The target is deoxyuridine 5'-triphosphate nucleotidohydrolase from Clostridium kluyveri.

Target sequence: MELLVKRINKEAILPFYAHEGDAGLDLFSVEEVLIKPMERKLIATGIKIQLPPNTEGQVRPRSGLALAHGITLLNSPGTIDEGYRGEIKVLMINLGQEGFLIKKGMKIAQMVIKPIEQVLIKEVVELKDTERGEGGFGSTGTM

Starting binder sequence: GEEEAMKRVLGRVLVKVFKIFENDEQAAKLNEVLMAYAEYGMESKEFKEAFRKNFPEDFKEYEKEMKELKARLAAQ

Predicted structure:
């Protein structure tokens, strides 16, 4: 399957898997932005995408930025629906103690492509009983 | 100022939560707290309730550090 990518800024870097077996594609900033402690910024990637059929894109924090600088995403995981054709932007927040400078071409996030399931909705009067019931634990039912 | 000092306390506590972050459920919990911070501010009951609900032990530490900070600033 293919991810289709359109650069809308010629300085944009195409997403790619940095290492074999990586779950996520690297996403890169097309702009330079200083993020002060406890400040949030919306960072442009300069790209638009077309997801494969029956998939979603999940935008997740880059672990290196999180561990070293306390940089994470505000609305993580950020879901990109299959039909979304706007620019991919990353909403970042700085939990660290010092300002962090996002540079052009910097890896700022990762995007995981995941399959989705769409279901038919059927209203019922009652649901089947389970061993777990309303307990909220991952117990198996005795059905 | 005072607001910056308070934000630094919040950042220190939340970074510890982020370091122990291991799965999508913990990501969603942290995101709920951060969204409440962004929408309502750190002094709001909405933020405090989201923080306490999702990370009760870290919220206790946060309140302790905030109390100590405010006492120190009041003594200046």
């Amino acid at each position: 399957m293919e991810l289709l990518v359109k650069r809308i800024n010629k300085e944009a870097i195409l997403p790619f898997y940095a290492h074999e077996g990586d779950a996520g594609l690297d996403l890169f900033s097309v702009e330079e932005v200083l993020i002060k402690p406890m400040e949030r910024k919306l960072i442009a990637t300069g790209i638009k995408i077309q997801l494969p059929p029956n998939t979603e894109g999940q935008v997740r924090p880059r672990s290196g930025l999180a561990l070293a600088h306390g940089i994470t995403l505000l609305n993580s995981p950020g879901t990109i629906d299959e039909g979304y054709r706007g620019e991919i932007k990353v909403l970042m927040i700085n939990l660290g103690q010092e300002g962090f400078l996002i540079k052009k071409g910097m890896k700022i996030a990762q995007m995981v492509i995941k399959p989705i399931e769409q279901v038919l909705i059927k209203e019922v009067v009652e649901l089947k009983d389970t061993e777990r019931g309303e307990g909220g634990f991952g117990s198996t039912g005795t059905m | 100022g005072e607001e910056e000092a308070m934000k630094r306390v919040l950042g220190r506590v939340l970074v510890k939560v982020f370091k122990i972050f291991e799965n999508d459920e913990q990501a969603a919990k942290l995101n709920e707290v951060l969204m409440a911070y962004a929408e309502y501010g750190m002094e709001s009951k909405e933020f405090k309730e989201a923080f306490r609900k999702n990370f009760p032990e870290d919220f206790k530490e946060y309140e302790k550090e905030m109390k100590e900070l405010k006492a120190r600033l009041a003594a200046q």

All structures and binding changes described here are computational predictions, not measurements.

The first variant, K19Y+Y37F, is classed as affinity-neutral in the prediction. Binder Y37, on helix 2, rests against target M38 and I93 and hydrogen-bonds to the M38 backbone. F37 keeps the packing without the bond, suggesting that the ring matters more than its hydroxyl. Binder K19 only grazes target L67, and Y19 finds no lasting partner. The starting design remains the baseline.

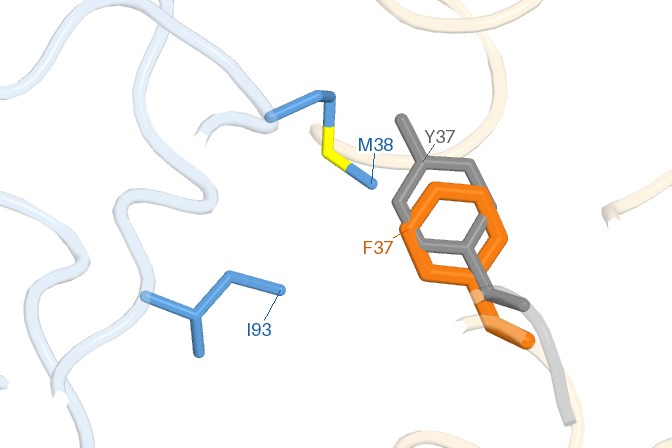
Binder mutation Y37F beside target M38 and I93, with the old side chain in gray, the new one in orange and target residues in blue. These views use one predicted model apiece and draw its polar contacts as dashes; the text follows the consensus of the predictions, so the two can differ.

If D24Y+A38W were made, predicted binding would be severely compromised. In the baseline, binder D24 brushes target R60, and the small binder A38 sits against target R40. The variant cannot be placed reliably on the target. Tryptophan may be too bulky at position 38, though losing a negative charge near an arginine could also contribute.

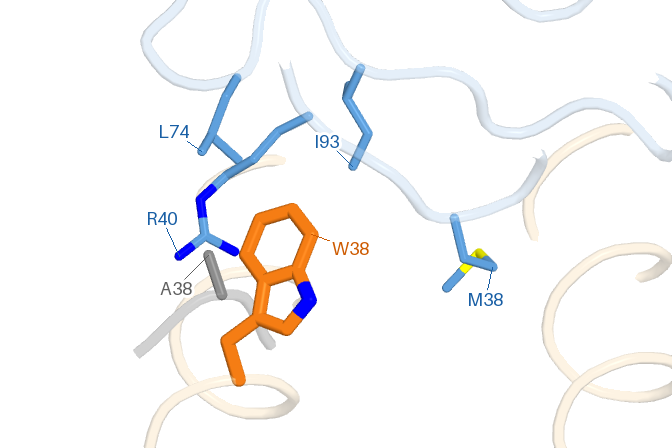
Binder mutation A38W among target M38, R40, L74 and I93.

The R8N+N31Y variant's predicted affinity falls sharply. Binder R8 lies against target Q97 and bonds to it through its own backbone, while binder N31 hydrogen-bonds to the backbone of target N75. No dependable complex emerges after the mutations. One possible reason is that a tyrosine ring cannot fit where a short amide meets the target's main chain.

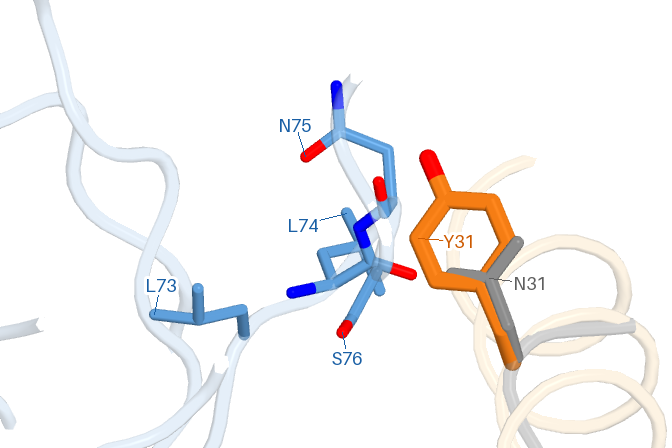
Binder mutation N31Y, overlaid on the baseline pose, near target L73, L74, N75 and S76.

Y37Q+A38R is predicted to be strongly affinity-reducing. It removes the binder ring that covers target M38 and I93 and puts a long, positive side chain where alanine meets target R40. Lost hydrophobic packing and charge repulsion are both plausible causes, but the variant's position on the target is too uncertain to show either.

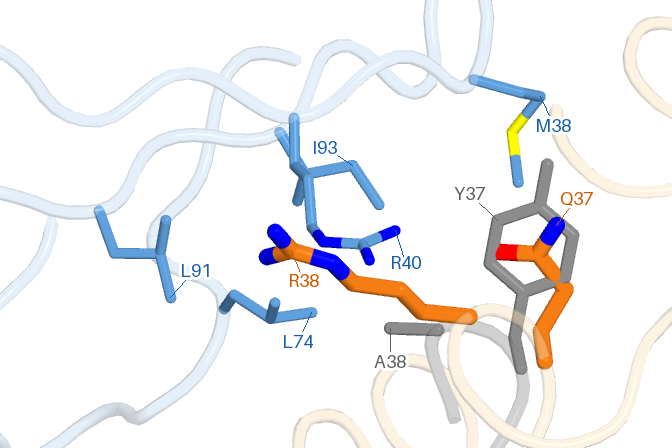
Binder mutations Y37Q+A38R, overlaid on the baseline pose, with target M38, R40, L74, L91 and I93.

With R12H+N31L, binding would be expected to suffer greatly. Binder R12 leans on target Q97 in the baseline, and binder N31 bonds to the backbone of target N75. The variant has no well-defined binding mode. Leucine is close to asparagine in size but its side chain cannot hydrogen-bond, so polarity may matter at position 31, although R12H could share the blame.

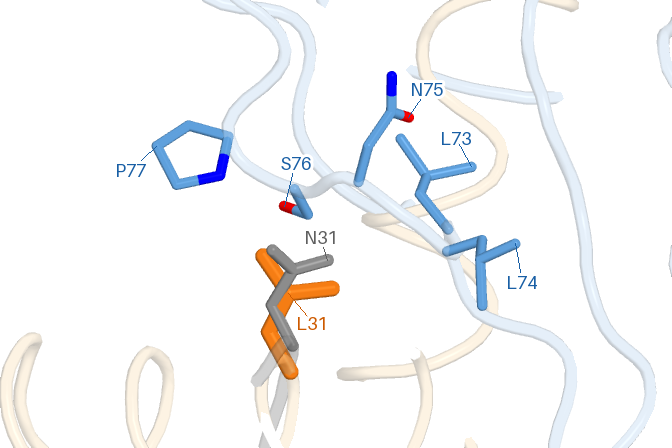
Binder mutation N31L, overlaid on the baseline pose, along target L73 through P77.

The R8A+F18L variant's computed affinity rises substantially. Binder A8 gives up side-chain packing against target Q97 but keeps the hydrogen bond, which needs only the binder's backbone. Further along helix 1, L18 retains the contacts of F18 with target A66 and T72 and adds G70, while binder L34 gains target L95. Leucine may settle into this surface more easily than a rigid ring, though the two mutations are not tested separately. Both enter the new baseline.

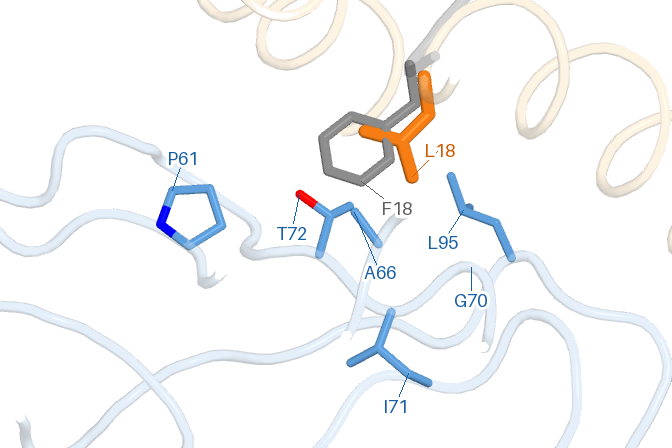
Binder mutation F18L facing target P61, A66, G70, I71, T72 and L95.

The prediction classes K7I+L34V as strongly affinity-reducing. Binder K7 lies along target M38, and binder L34 covers a hydrophobic patch of target L74, I93 and L95. No trustworthy arrangement is found for the variant. Valine may be too short for the patch, and both new residues are beta-branched, a shape that helices tend to disfavor.

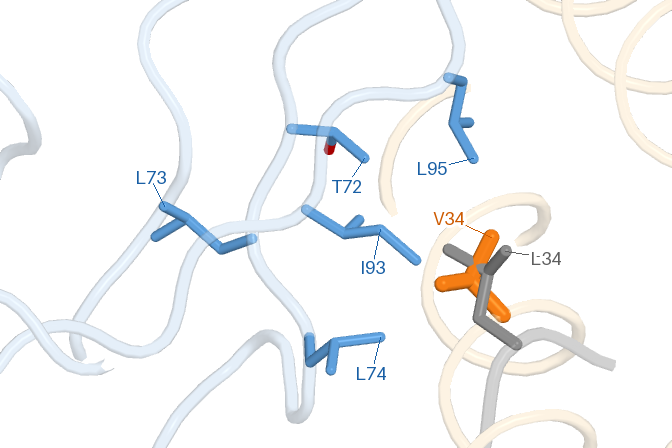
Binder mutation L34V opposite target T72, L73, L74, I93 and L95.

If L10V+Y37D were introduced, modelled binding would be badly impaired. Binder L10 and Y37 approach target M38 from different helices, with Y37 also reaching target I93. The variant's contacts cannot be read with confidence, but shortening both side chains and adding a charge would plausibly undo the nonpolar cover around that methionine.

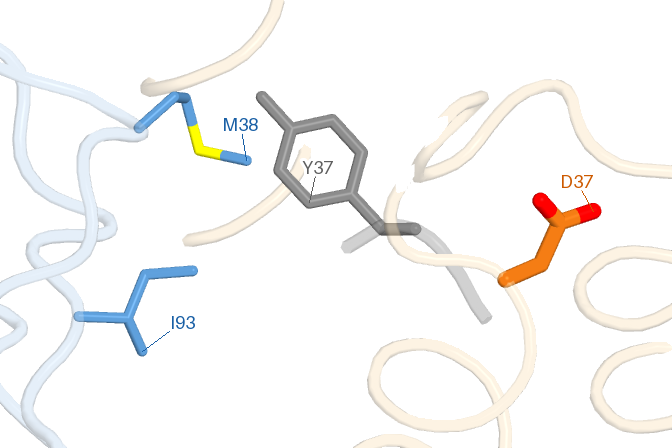
Binder mutation Y37D, overlaid on the baseline pose, beside target M38 and I93.

The L18W+A38E variant's predicted affinity drops steeply. Binder L18 fits against target A66, G70 and T72, where tryptophan may be too large. Glutamate at binder position 38 might seem a natural partner for target R40, yet no reliable complex forms to support that pairing. Opposite charges help only if the geometry lets them meet.

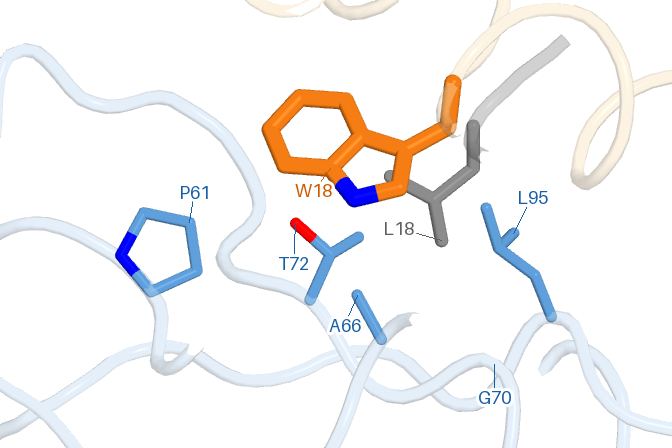
Binder mutation L18W near target P61, A66, G70, T72 and L95.

G11S+A27Y is computed to be affinity-reducing. Binder G11 makes only glancing contact, whereas S11 touches target M38 and hydrogen-bonds to target Q97 and the backbone of L95 and G96. Binder Y27 reaches target P61, where A27 had no stable partner. Meanwhile, target L95 loses binder L14 and gains binder L18. These contacts do not readily explain the decline, a reminder that extra bonds need not improve a design.

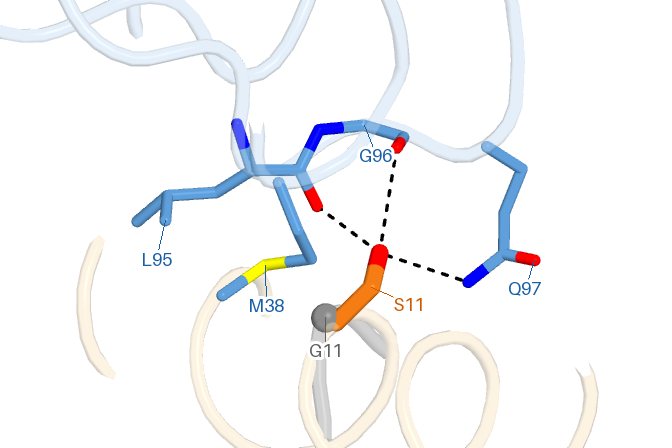
Binder mutation G11S beside target M38, L95, G96 and Q97.

Making A8Y+A38E would be expected to weaken binding severely. Binder A8 engages target Q97 through its backbone, so that bond has no need of a large ring. The variant lacks a credible bound position. As this is another steep loss involving A38E, the space beside target R40 may suit glutamate poorly, though that mutation is not isolated.

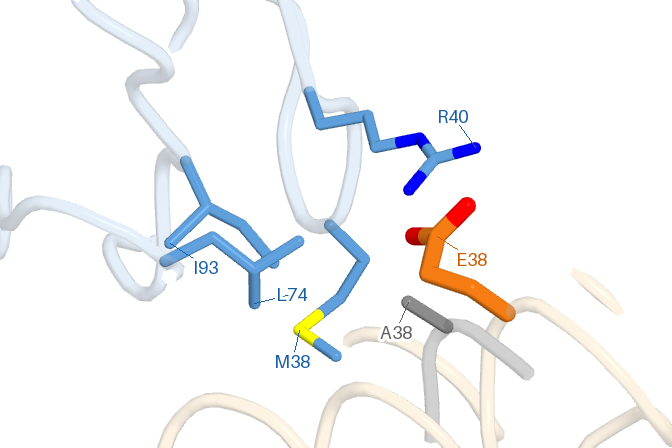
Binder mutation A38E among target M38, R40, L74 and I93.

The K7S+L14Y variant's modelled affinity decreases greatly. In the baseline, binder K7 contacts target M38 and binder L14 contacts target L95. Serine lacks the long hydrocarbon stem of lysine, and tyrosine may crowd a leucine-to-leucine fit. Without a dependable structure for the variant, both ideas remain inferences.

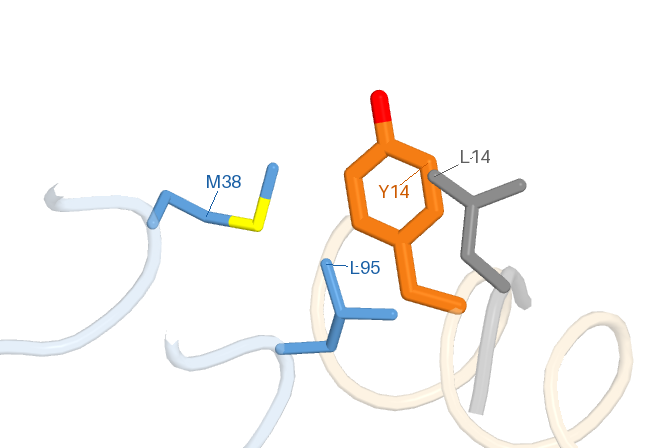
Binder mutation L14Y, overlaid on the baseline pose, with target M38 and L95.

For K7L+N31S, the predicted classification is affinity-reducing. Binder L7 preserves the contact with target M38. In this baseline, binder N31 bonds to the backbone of target L73, N75 and S76 and nestles against the latter two. S31 bonds to the backbone of target L74 and S76 but loses that packing, so serine may fill the site less well. Binder A38 gains a backbone hydrogen bond to target R40 and contact with target L74, apparently without making up the difference.

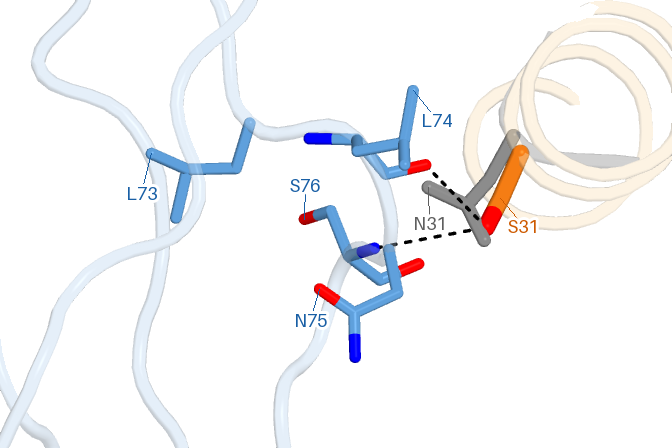
Binder mutation N31S along target L73, L74, N75 and S76.

If V15F+A27M were made, predicted binding would improve. Binder V15 touches only target L95, while F15 spreads across target L67, H69, G70, L95 and G96. Binder M27 reaches target S76 from a previously unengaged position. Elsewhere, binder L18 gains target L95 and binder A38 gains target L74, although binder L34 loses target L95 and binder N31 loses its bond to target N75. The larger nonpolar side chains seem to fill unused space, and both are carried into the baseline.

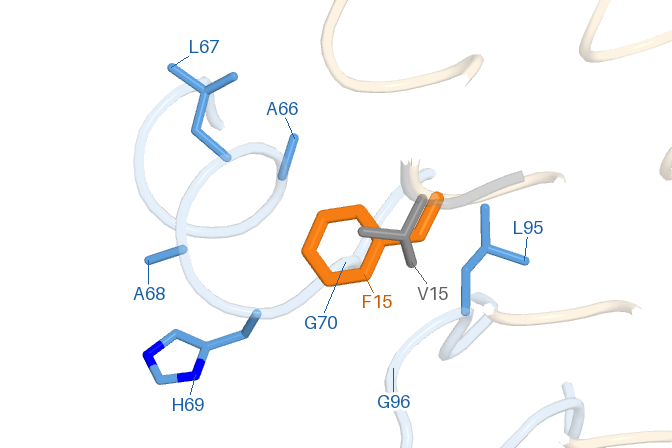
Binder mutation V15F facing target A66 through G70, L95 and G96.

The L18V+N31R variant's computed affinity decreases. Binder V18 holds on to target A66 but no longer reaches G70, T72 or L95, and binder F15 also loses target L95. Binder R31 stays against target N75, but its hydrogen bond moves from the backbone of target S76 to that of P77. New contacts from binder F21 to target P61 and binder M27 to target P77 appear not to compensate.

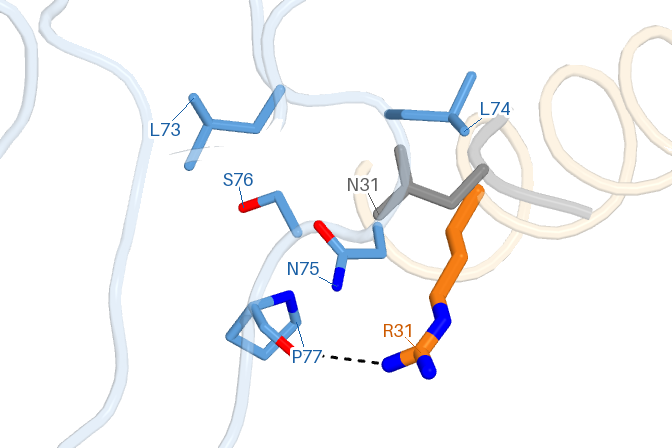
Binder mutation N31R along target L73 through P77.

F15Y+N31L is classed as strongly affinity-reducing in the prediction. The variant has no convincing placement on the target. Leucine again removes the amide of binder N31, which here bonds to the backbone of target S76. Tyrosine adds a hydroxyl to the binder ring lying between target L67 and L95, which could be costly if it finds no polar partner.

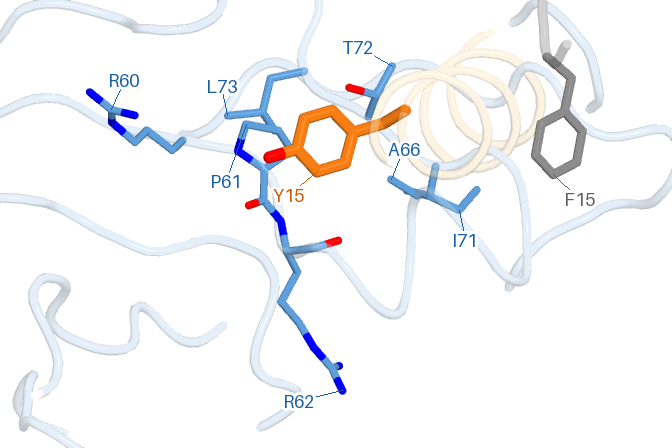
Binder mutation F15Y, overlaid on the baseline pose, with target R60, P61, R62, A66, I71, T72 and L73.

With I20R+F21I, binding would be expected to improve. Neither binder position, at the end of helix 1 and in the following loop, holds a lasting target contact before or after mutation. Binder N31, however, gains hydrogen bonds to the backbone of target L73 and L74. The benefit may be indirect, perhaps through a small adjustment in how the helices sit. Both mutations join the baseline.

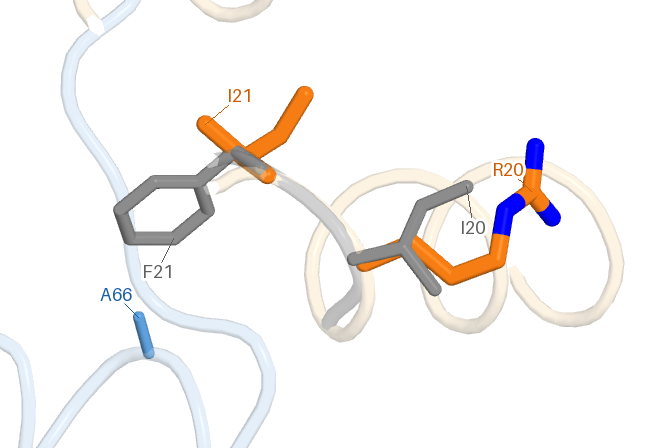
Binder mutations I20R+F21I shown with target A66.

The F15T+L18W variant's predicted affinity falls a long way. Binder T15 trades the broad packing of phenylalanine for a hydrogen bond to the backbone of target L95. Binder W18 keeps target A66 and T72 and reaches P61, but loses G70 and L95. Together, the mutations appear to dismantle the close nonpolar fit around target G70 and L95.

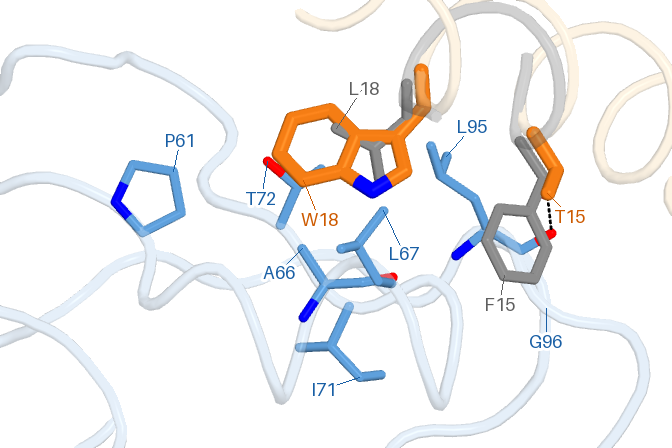
Binder mutations F15T+L18W near target P61, A66, L67, I71, T72, L95 and G96.

A8R+A38V is predicted to be affinity-neutral, and the baseline stays unchanged. Binder V38 meets target R40 and L74 just as alanine does. Binder R8 keeps its backbone bond to target Q97 and adds a bond to that residue's backbone, while binder L14 and N31 lose their packing against target L95 and S76, respectively. That arginine can return at no evident cost hints that F18L drove the earlier R8A+F18L gain, without proving it.

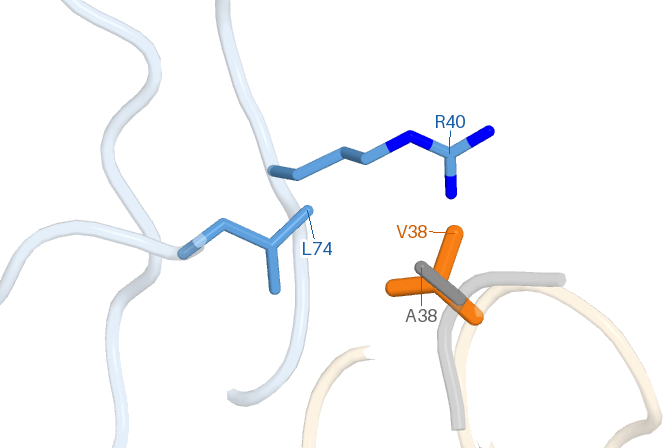
Binder mutation A38V beside target R40 and L74.

The best design overall carries R8A+V15F+F18L+I20R+F21I+A27M. It is predicted to bind far better than the starting design, and its interface is modelled with confidence.

Final binder sequence: GEEEAMKAVLGRVLFKVLKRIENDEQMAKLNEVLMAYAEYGMESKEFKEAFRKNFPEDFKEYEKEMKELKARLAAQ

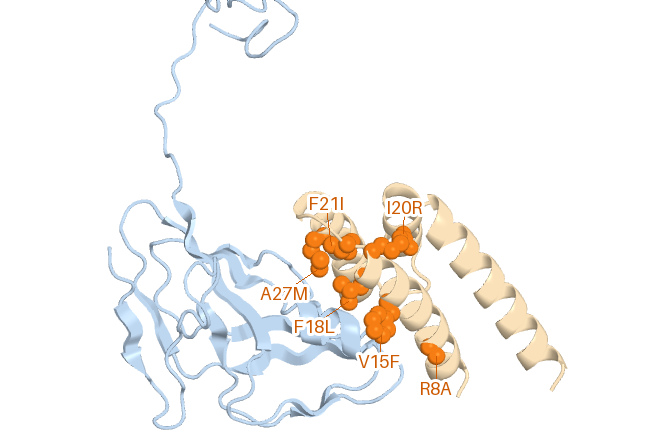
The whole final complex, with the target in pale blue, the binder in pale orange and the side chains that differ from the start as orange spheres.

Against this target, the predictions favor well-sized nonpolar side chains around a polar anchor, though the paired mutations make each preference an inference. On binder helix 1, they favor phenylalanine at 15 and leucine at 18, covering the target surface around A66, G70 and L95. Variants with tryptophan or valine at 18, or tyrosine or threonine at 15, fare worse. Binder K7 and L10 supply hydrocarbon against target M38, as binder L14 does against target L95. Binder position 8 bonds to target Q97 through its backbone, so alanine suffices.

On binder helix 2, the anchor is N31, whose compact amide bonds to the backbone of target L73, L74 and S76. Every variant that replaces it loses predicted affinity. Binder L34 and M35 cover target I93 and L74, binder M27 rests on target S76, and binder D24 forms a salt bridge with target R60. The predictions favor an aromatic ring at binder position 37, either tyrosine or phenylalanine, and a small residue such as alanine or valine at 38. Away from direct contact, they favor the binder pair R20 and I21. They argue against losing the amide at 31, shortening the leucines at 10, 18 and 34, exchanging the ring at 37 for a smaller polar side chain, and placing bulk or charge at 38.